# Designing a minibinder for a coffee lipid-transfer protein

The starting design is an 87-residue minibinder that rests its first and fourth helices against a non-specific lipid-transfer protein from Coffea arabica. All structures and binding outcomes here are computed, not measured.

Target sequence: MAKTTVHCYVWLIVATALIVRPSKAFDCIGAQQELIPCLSYLQAADPTPSIECCSGAQDVANSANSSKDDLQSACQCLKSAAQTYPDINYDNAKQLPALCNVNLNITIDPNIDCTKL

Starting design: DDEAEDRRLFNRLQAKFLSYIRSKYRSRRERRRFAEMLASMSLDELFDFFKDLFGEDIRGLSDRRLRRLFERFLRFLAFFIAEVLNN

Modelled complex:
């Protein structure tokens, strides 16, 4: 009993030291907040994304591109978050990274398979 | 028209909620506790919370538009709770 407990504790310390060094899981709520300026473009109310939108998209891309896990988490986050907004234009969503010169290999797409990134 | 106005209003409410959360519940632990509190609320309590947070924004809306707005907010809130509690 006592030896098993000490072994688990040491293992947890080692595991946390290895995990803590990588960045945290993707911040979905923060990303959604960063992309609020993009809504008028994403809902096709404006024909092009604003400077504020593109700045937020770059911040989101930087976070998403930190690791494969972060990219997959970002993909699922954006897919799910888009379902809470009315009238998302998915063609505009597909064009957003290019229009903002953002290097991001995901888009808001209801049919995207986030596990295959 | 009413649909475009309702879309702009809902977008504004979502933005205000996110800003409110980020300013008031700054740590992951605080946001988790808040999400747990929201998840425990009855529908009446959630509606009171909604009116308290957005009172000025929803003033003058018809009952039909207010109910529709609240229903959209509930869907967003379910997403928010799931994201906070699962991350």
């Amino acid at each position: 009993m006592a030896k098993t407990t000490v072994h688990c504790y040491v293992w947890l310390i080692v595991a946390t030291a290895l995990i803590v060094r990588p960045s945290k899981a993707f911040d979905c709520i923060g990303a959604q907040q960063e992309l609020i300026p993009c809504l008028s473009y994403l809902q096709a109310a404006d024909p092009t994304p604003s400077i504020e939108c593109c700045s937020g998209a770059q911040d989101v891309a930087n976070s998403a591109n930190s690791s494969k896990d972060d990219l997959q988490s970002a993909c699922q986050c954006l897919k799910s978050a888009a379902q809470t907004y009315p009238d998302i234009n998915y063609d505009n969503a597909k064009q957003l990274p290019a229009l903002c010169n953002v290097n991001l290999n995901i888009t808001i797409d209801p049919n995207i398979d986030c596990t295959k990134l | 028209d009413d649909e475009a106005e309702d879309r702009r209003l809902f977008n504004r409410l979502q933005a205000k909620f996110l800003s409110y959360i980020r300013s008031k519940y700054r740590s992951r632990r605080e946001r988790r506790r808040f999400a747990e509190m929201l998840a425990s609320m009855s529908l009446d309590e959630l509606f009171d919370f909604f009116k308290d947070l957005f009172g000025e924004d929803i003033r003058g809306l018809s009952d039909r538009r207010l109910r529709r707005l609240f229903e959209r907010f509930l869907r967003f809130l379910a997403f928010f709770i799931a994201e906070v509690l699962n991350n």

Helix 1 reaches from target Asp87 to target Asp27, forming a salt bridge with each. Helix 4 lies against target Cys28, Ile29 and the stretch from Ser80 to Pro86. Residues belong to the binder unless identified as the target's.

## 1. Positions 7 and 83

Arg7 forms the salt bridge with target Asp87, and Glu83 touches target Cys28. What follows from changing arginine 7 to glutamate and glutamate 83 to arginine?

Greatly reduced predicted binding, so the starting design stays. No reliable pose emerges. Glu7 may repel target Asp87, but the two substitutions cannot be judged separately.

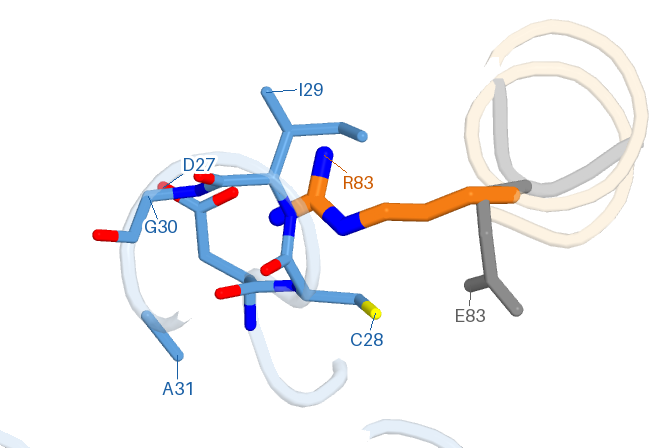
Glutamate 83 (gray) to arginine (orange), overlaid on the earlier pose, with target Asp27 through Ala31 in blue. These views use one predicted model apiece and draw its polar contacts as dashes; the description keeps to bonds found in a majority of the models.

## 2. Position 14

Gln14, in helix 1, hydrogen-bonds to target Thr84 and Tyr85 and rests against the latter. Does changing glutamine 14 to alanine improve binding?

Yes, predicted binding is far better, and this becomes the working design. Ala14 still touches target Tyr85, now joined by Phe10, and Arg22 gains a hydrogen bond to target Gln33. A smaller side chain may let the helix settle more snugly.

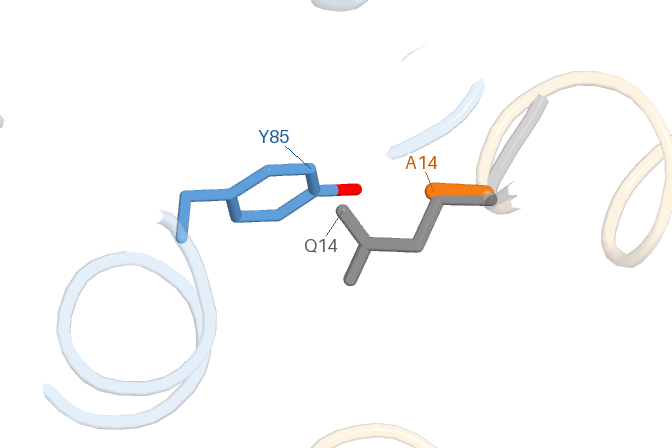
Glutamine 14 to alanine beside target Tyr85, with the old binder overlaid on the new pose.

## 3. Position 71

Glu71, in helix 4, touches target Val6. What would you expect from glutamate 71 to lysine?

Expect roughly unchanged binding, so glutamate stays. Lysine only grazes target Val6, and charge seems to matter little here.

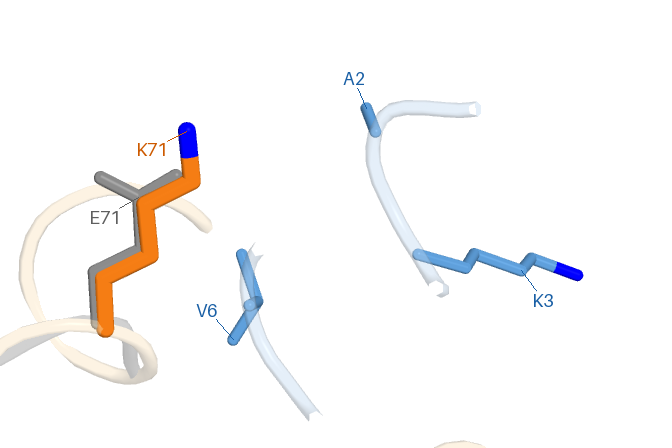
Glutamate 71 to lysine near target Ala2, Lys3 and Val6.

## 4. Position 71

With Glu71 still against target Val6, what is the consequence of glutamate 71 to leucine?

Essentially unaltered predicted binding, and the mutant is set aside. Leucine finds no lasting contact, though Arg75 gains a hydrogen bond to the backbone of target Gln83. Touching target Val6 appears dispensable.

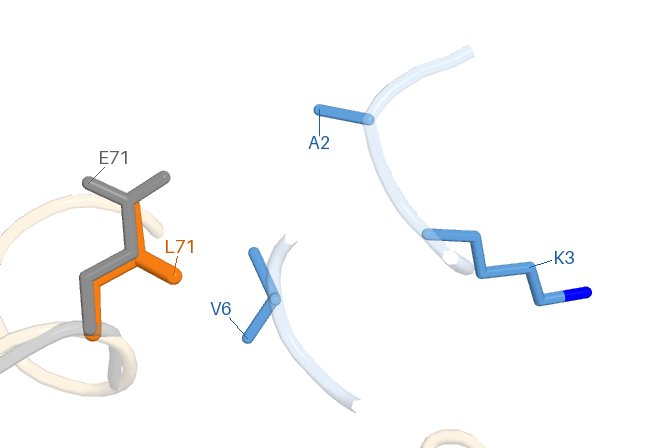
Glutamate 71 to leucine near target Ala2, Lys3 and Val6.

## 5. Position 82

Ala82, in helix 4, brushes target Ile13 and Ala17. Is binding better with alanine 82 to leucine?

No, it is predicted to be about the same, and alanine stays. Leucine rests on target Ala17, but this hydrophobic contact seems to add little.

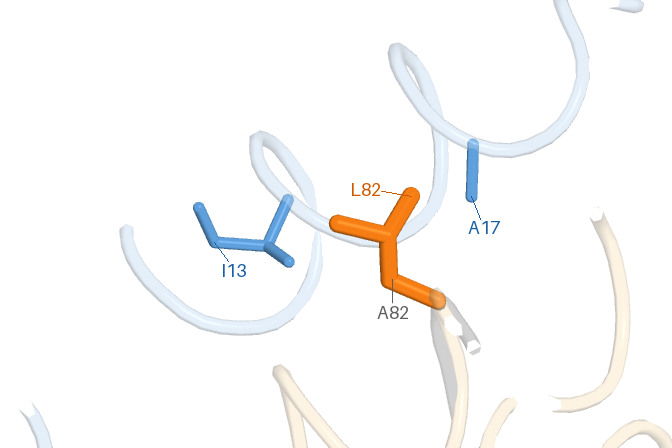
Alanine 82 to leucine beside target Ile13 and Ala17.

## 6. Position 82

What would you expect from alanine 82 to glutamate, at that same light contact with target Ile13 and Ala17?

Expect similar binding, so the working design stands. Glutamate lies against both residues. Tolerance of leucine and glutamate alike suggests a peripheral position.

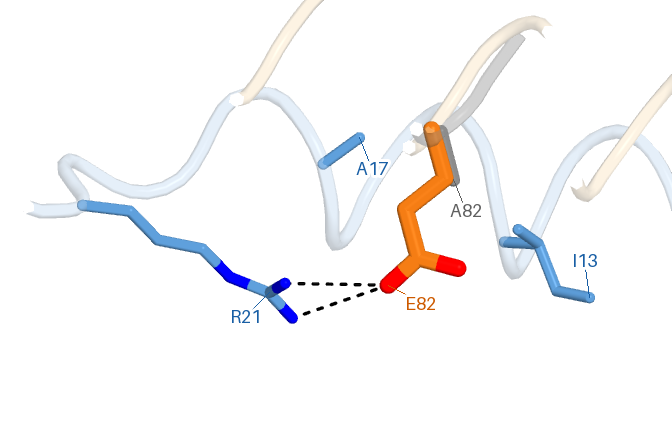
Alanine 82 to glutamate near target Ile13, Ala17 and Arg21.

## 7. Position 39

Ala39, in helix 2, meets target Trp11 and Val14. How does changing alanine 39 to serine affect binding?

Modelled binding hardly moves, and alanine stays. Serine keeps only the contact with target Trp11, suggesting that the other contributes little.

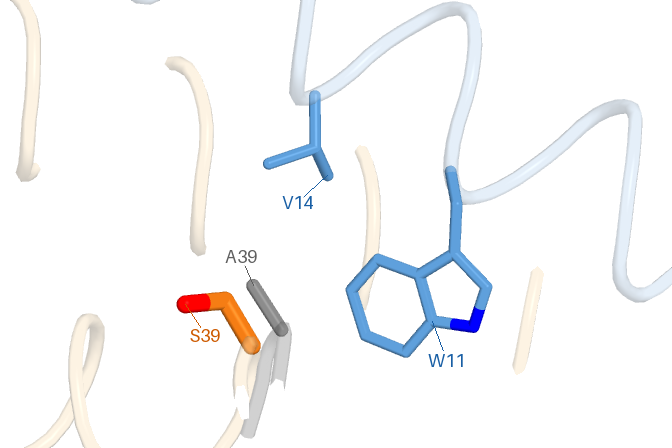
Alanine 39 to serine beside target Trp11 and Val14.

## 8. Positions 7 and 78

Arg7 touches target Gln43 and Pro86 and pairs with target Asp87, while Ala78, in helix 4, meets target Val10 and Ile13. Is binding better with arginine 7 to aspartate and alanine 78 to phenylalanine?

No, it is predicted to be worse, and both are dropped. Phe78 additionally reaches target Val6 and Tyr9, while Asp7 puts negative charge beside target Asp87. Repulsion would fit both mutants with an acidic residue 7, though neither isolates it.

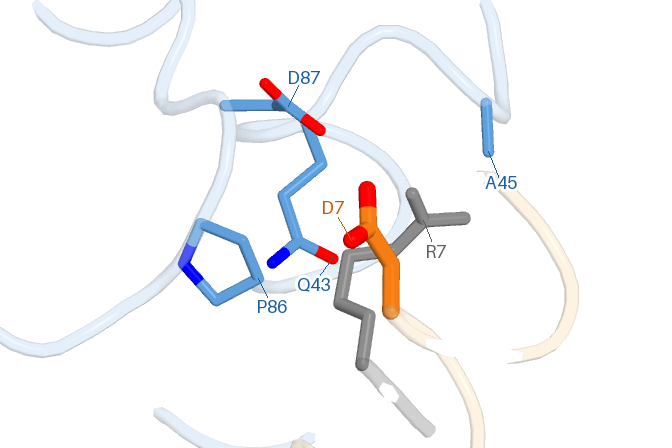
Arginine 7 to aspartate near target Gln43, Pro86 and Asp87.

## 9. Positions 40 and 85

Ser40, in helix 2, has no consistent target contact, and Leu85, in helix 4, touches target Leu18. What would you expect from serine 40 to methionine and leucine 85 to tyrosine?

Expect weaker binding, so neither is kept. Met40 grazes target Trp11, Tyr85 still meets target Leu18, and Glu71 leaves target Val6. These contacts do not clearly explain the decline.

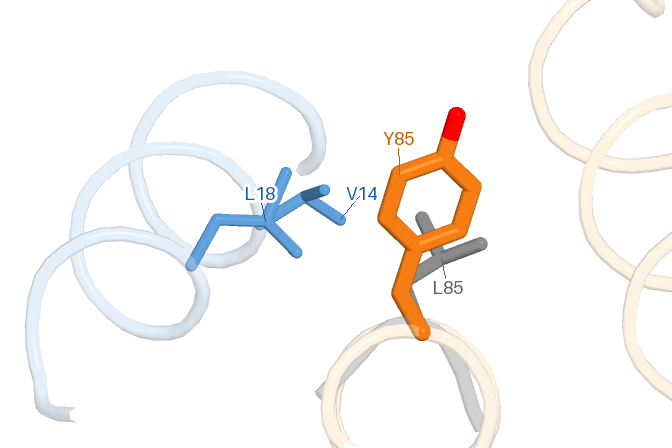
Leucine 85 to tyrosine beside target Val14 and Leu18.

## 10. Position 83

Glu83, in helix 4, lies against target Cys28. What follows from glutamate 83 to glutamine?

Enhanced predicted binding, giving a new working design. Glutamine keeps the contact, and binder Leu18 now touches target Gln33. Removing negative charge near target Asp27, while preserving side-chain size, may be what helps.

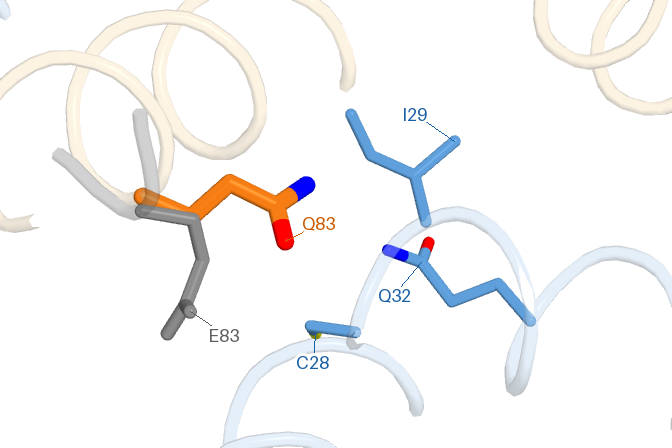
Glutamate 83 to glutamine near target Cys28, Ile29 and Gln32.

## 11. Position 75

Arg75, in helix 4, rests on target Tyr9. Does changing arginine 75 to lysine improve binding?

No, computed binding is about the same, and arginine stays. Lysine instead brushes target Thr84, so the tyrosine contact seems unimportant.

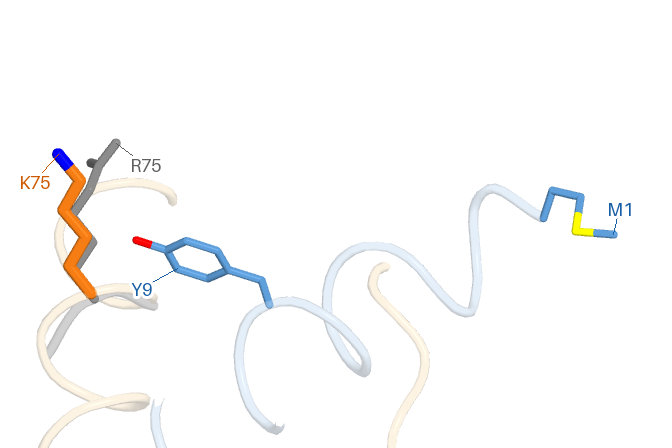
Arginine 75 to lysine near target Met1 and Tyr9.

## 12. Positions 71 and 76

Glu71 now lacks a stable contact, while Phe76, also in helix 4, lies against target Thr84 and Tyr85. What would you expect from glutamate 71 to tryptophan and phenylalanine 76 to leucine?

Expect weaker binding, and both are discarded. Trp71 finds no steady partner, and Leu76 only skims target Gln32, Thr84 and Tyr85. Lost aromatic packing is plausibly the cause, although tryptophan cannot be excluded.

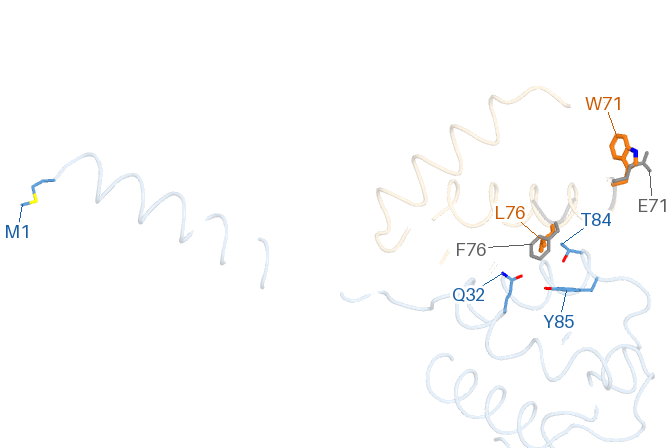
Phenylalanine 76 to leucine and glutamate 71 to tryptophan, with target Met1, Gln32, Thr84 and Tyr85.

## 13. Positions 11 and 18

In helix 1, Asn11 touches target Leu39 and hydrogen-bonds to target Gln43, while Leu18 nestles against target Gln32, Gln33 and Ile36. What is the consequence of asparagine 11 to aspartate and leucine 18 to glutamine?

Greatly reduced predicted binding, so neither is kept. The mutant has no dependable pose. Added charge at a hydrogen-bonding site and added polarity at a packing site could both contribute.

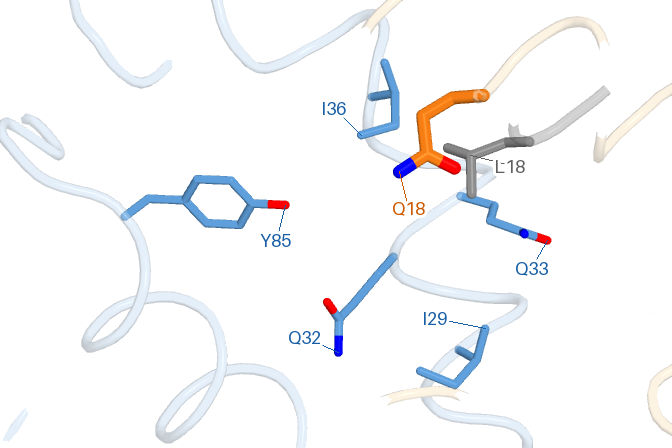
Leucine 18 to glutamine among target Ile29, Gln32, Gln33, Ile36 and Tyr85.

## 14. Positions 2 and 79

Asp2, in helix 1, has no regular contact, while Phe79, in helix 4, touches target Cys28, Ser80, Ala81 and Thr84. Is binding better with aspartate 2 to asparagine and phenylalanine 79 to asparagine?

Yes, it is predicted to be better, and both enter the working design. Asn2 remains unengaged, Asn79 touches target Ser80 and Thr84, and binder Gln83 gains a hydrogen bond to the backbone of target Cys77. A smaller, polar residue 79 may make room for that bond, though neither substitution is tested alone.

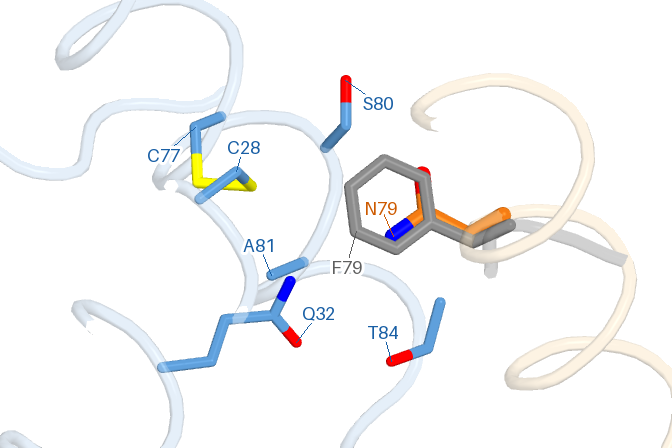
Phenylalanine 79 to asparagine near target Cys28, Cys77, Ser80, Ala81 and Thr84.

## 15. Position 11

Asn11 still touches target Leu39 and hydrogen-bonds to target Gln43. What would you expect from asparagine 11 to serine?

Expect weaker binding, so asparagine stays. Serine keeps the hydrogen bond but loses target Leu39, and Ala15 loses target Ile36. The site seems to need packing as well as polarity.

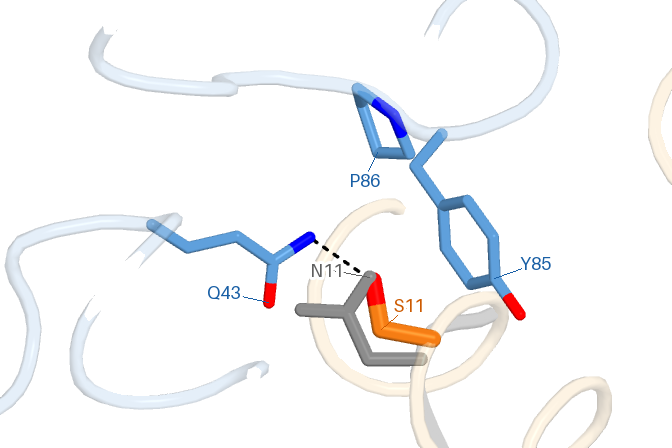
Asparagine 11 to serine near target Gln43, Tyr85 and Pro86, with the old binder overlaid on the new pose.

## 16. Position 22

Arg22, in helix 1, forms a salt bridge with target Asp27 and lies along target Ile29, Gly30 and Gln33, hydrogen-bonding to the last. What follows from arginine 22 to leucine?

Little change in predicted binding, and arginine stays. Leucine loses both polar interactions but preserves the packing, which may be this position's main contribution.

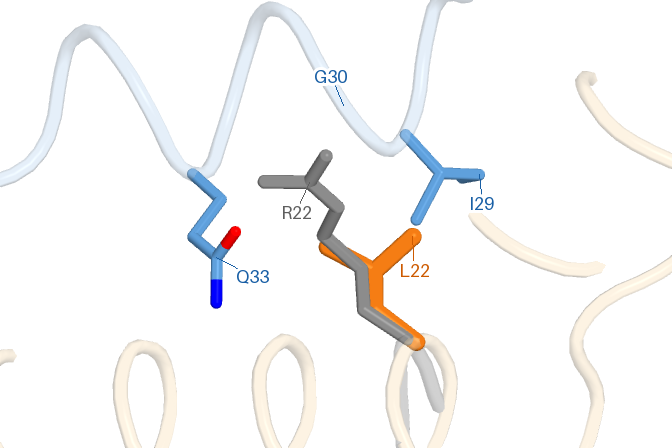
Arginine 22 to leucine beside target Ile29, Gly30 and Gln33, with the old binder overlaid on the new pose.

## 17. Position 26

Arg26 sits in a loop with no lasting target contact. Does changing arginine 26 to proline improve binding?

No, modelled binding is about the same, and proline is not adopted. It too lacks a partner, and the loop apparently tolerates its rigidity.

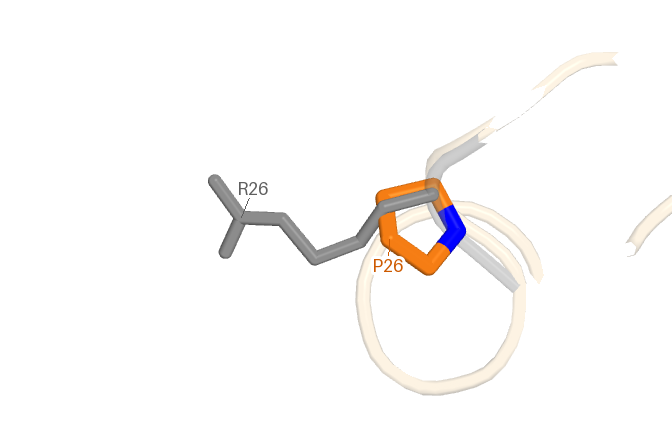
Arginine 26 to proline, with the old binder overlaid on the new pose and no target residue close enough to draw.

## What this target wants from a binder

The best design comes from mutant 14 and is predicted to bind far better than the start. It combines aspartate 2 to asparagine, glutamine 14 to alanine, phenylalanine 79 to asparagine and glutamate 83 to glutamine.

Final design: DNEAEDRRLFNRLAAKFLSYIRSKYRSRRERRRFAEMLASMSLDELFDFFKDLFGEDIRGLSDRRLRRLFERFLRFLANFIAQVLNN

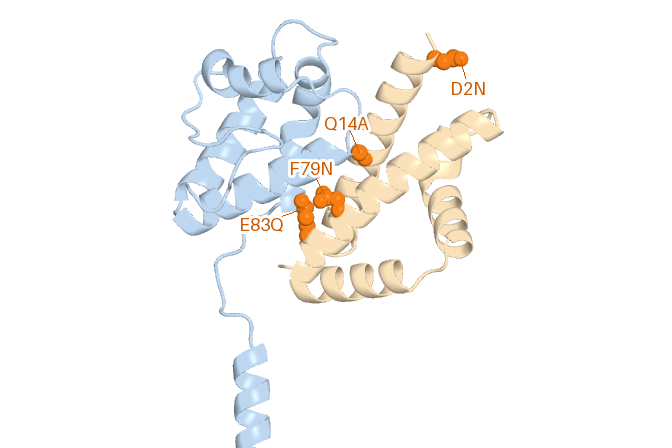
The final complex, with the target pale blue, the binder pale orange and side chains that differ from the start as orange spheres.

Helices 1 and 4 carry the interface. From single substitutions, the predictions favor a small Ala14 against target Tyr85, a neutral Gln83 beside target Cys28, and an Asn11 that reaches both target Leu39 and Gln43. Position 22 accepts arginine or leucine as a packing residue.

Less certainly, the paired substitutions favor positive Arg7 opposite target Asp87, hydrophobic Leu18 against target Ile36, aromatic Phe76 on target Thr84 and Tyr85, and compact, polar Asn79 near target Ser80.

The predictions argue against shortening residue 11 and, more tentatively, against acidic residues at 7 or 11, a polar residue at 18 or removing the ring at 76. None of the substitutions facing the target's N-terminal segment brings a predicted gain.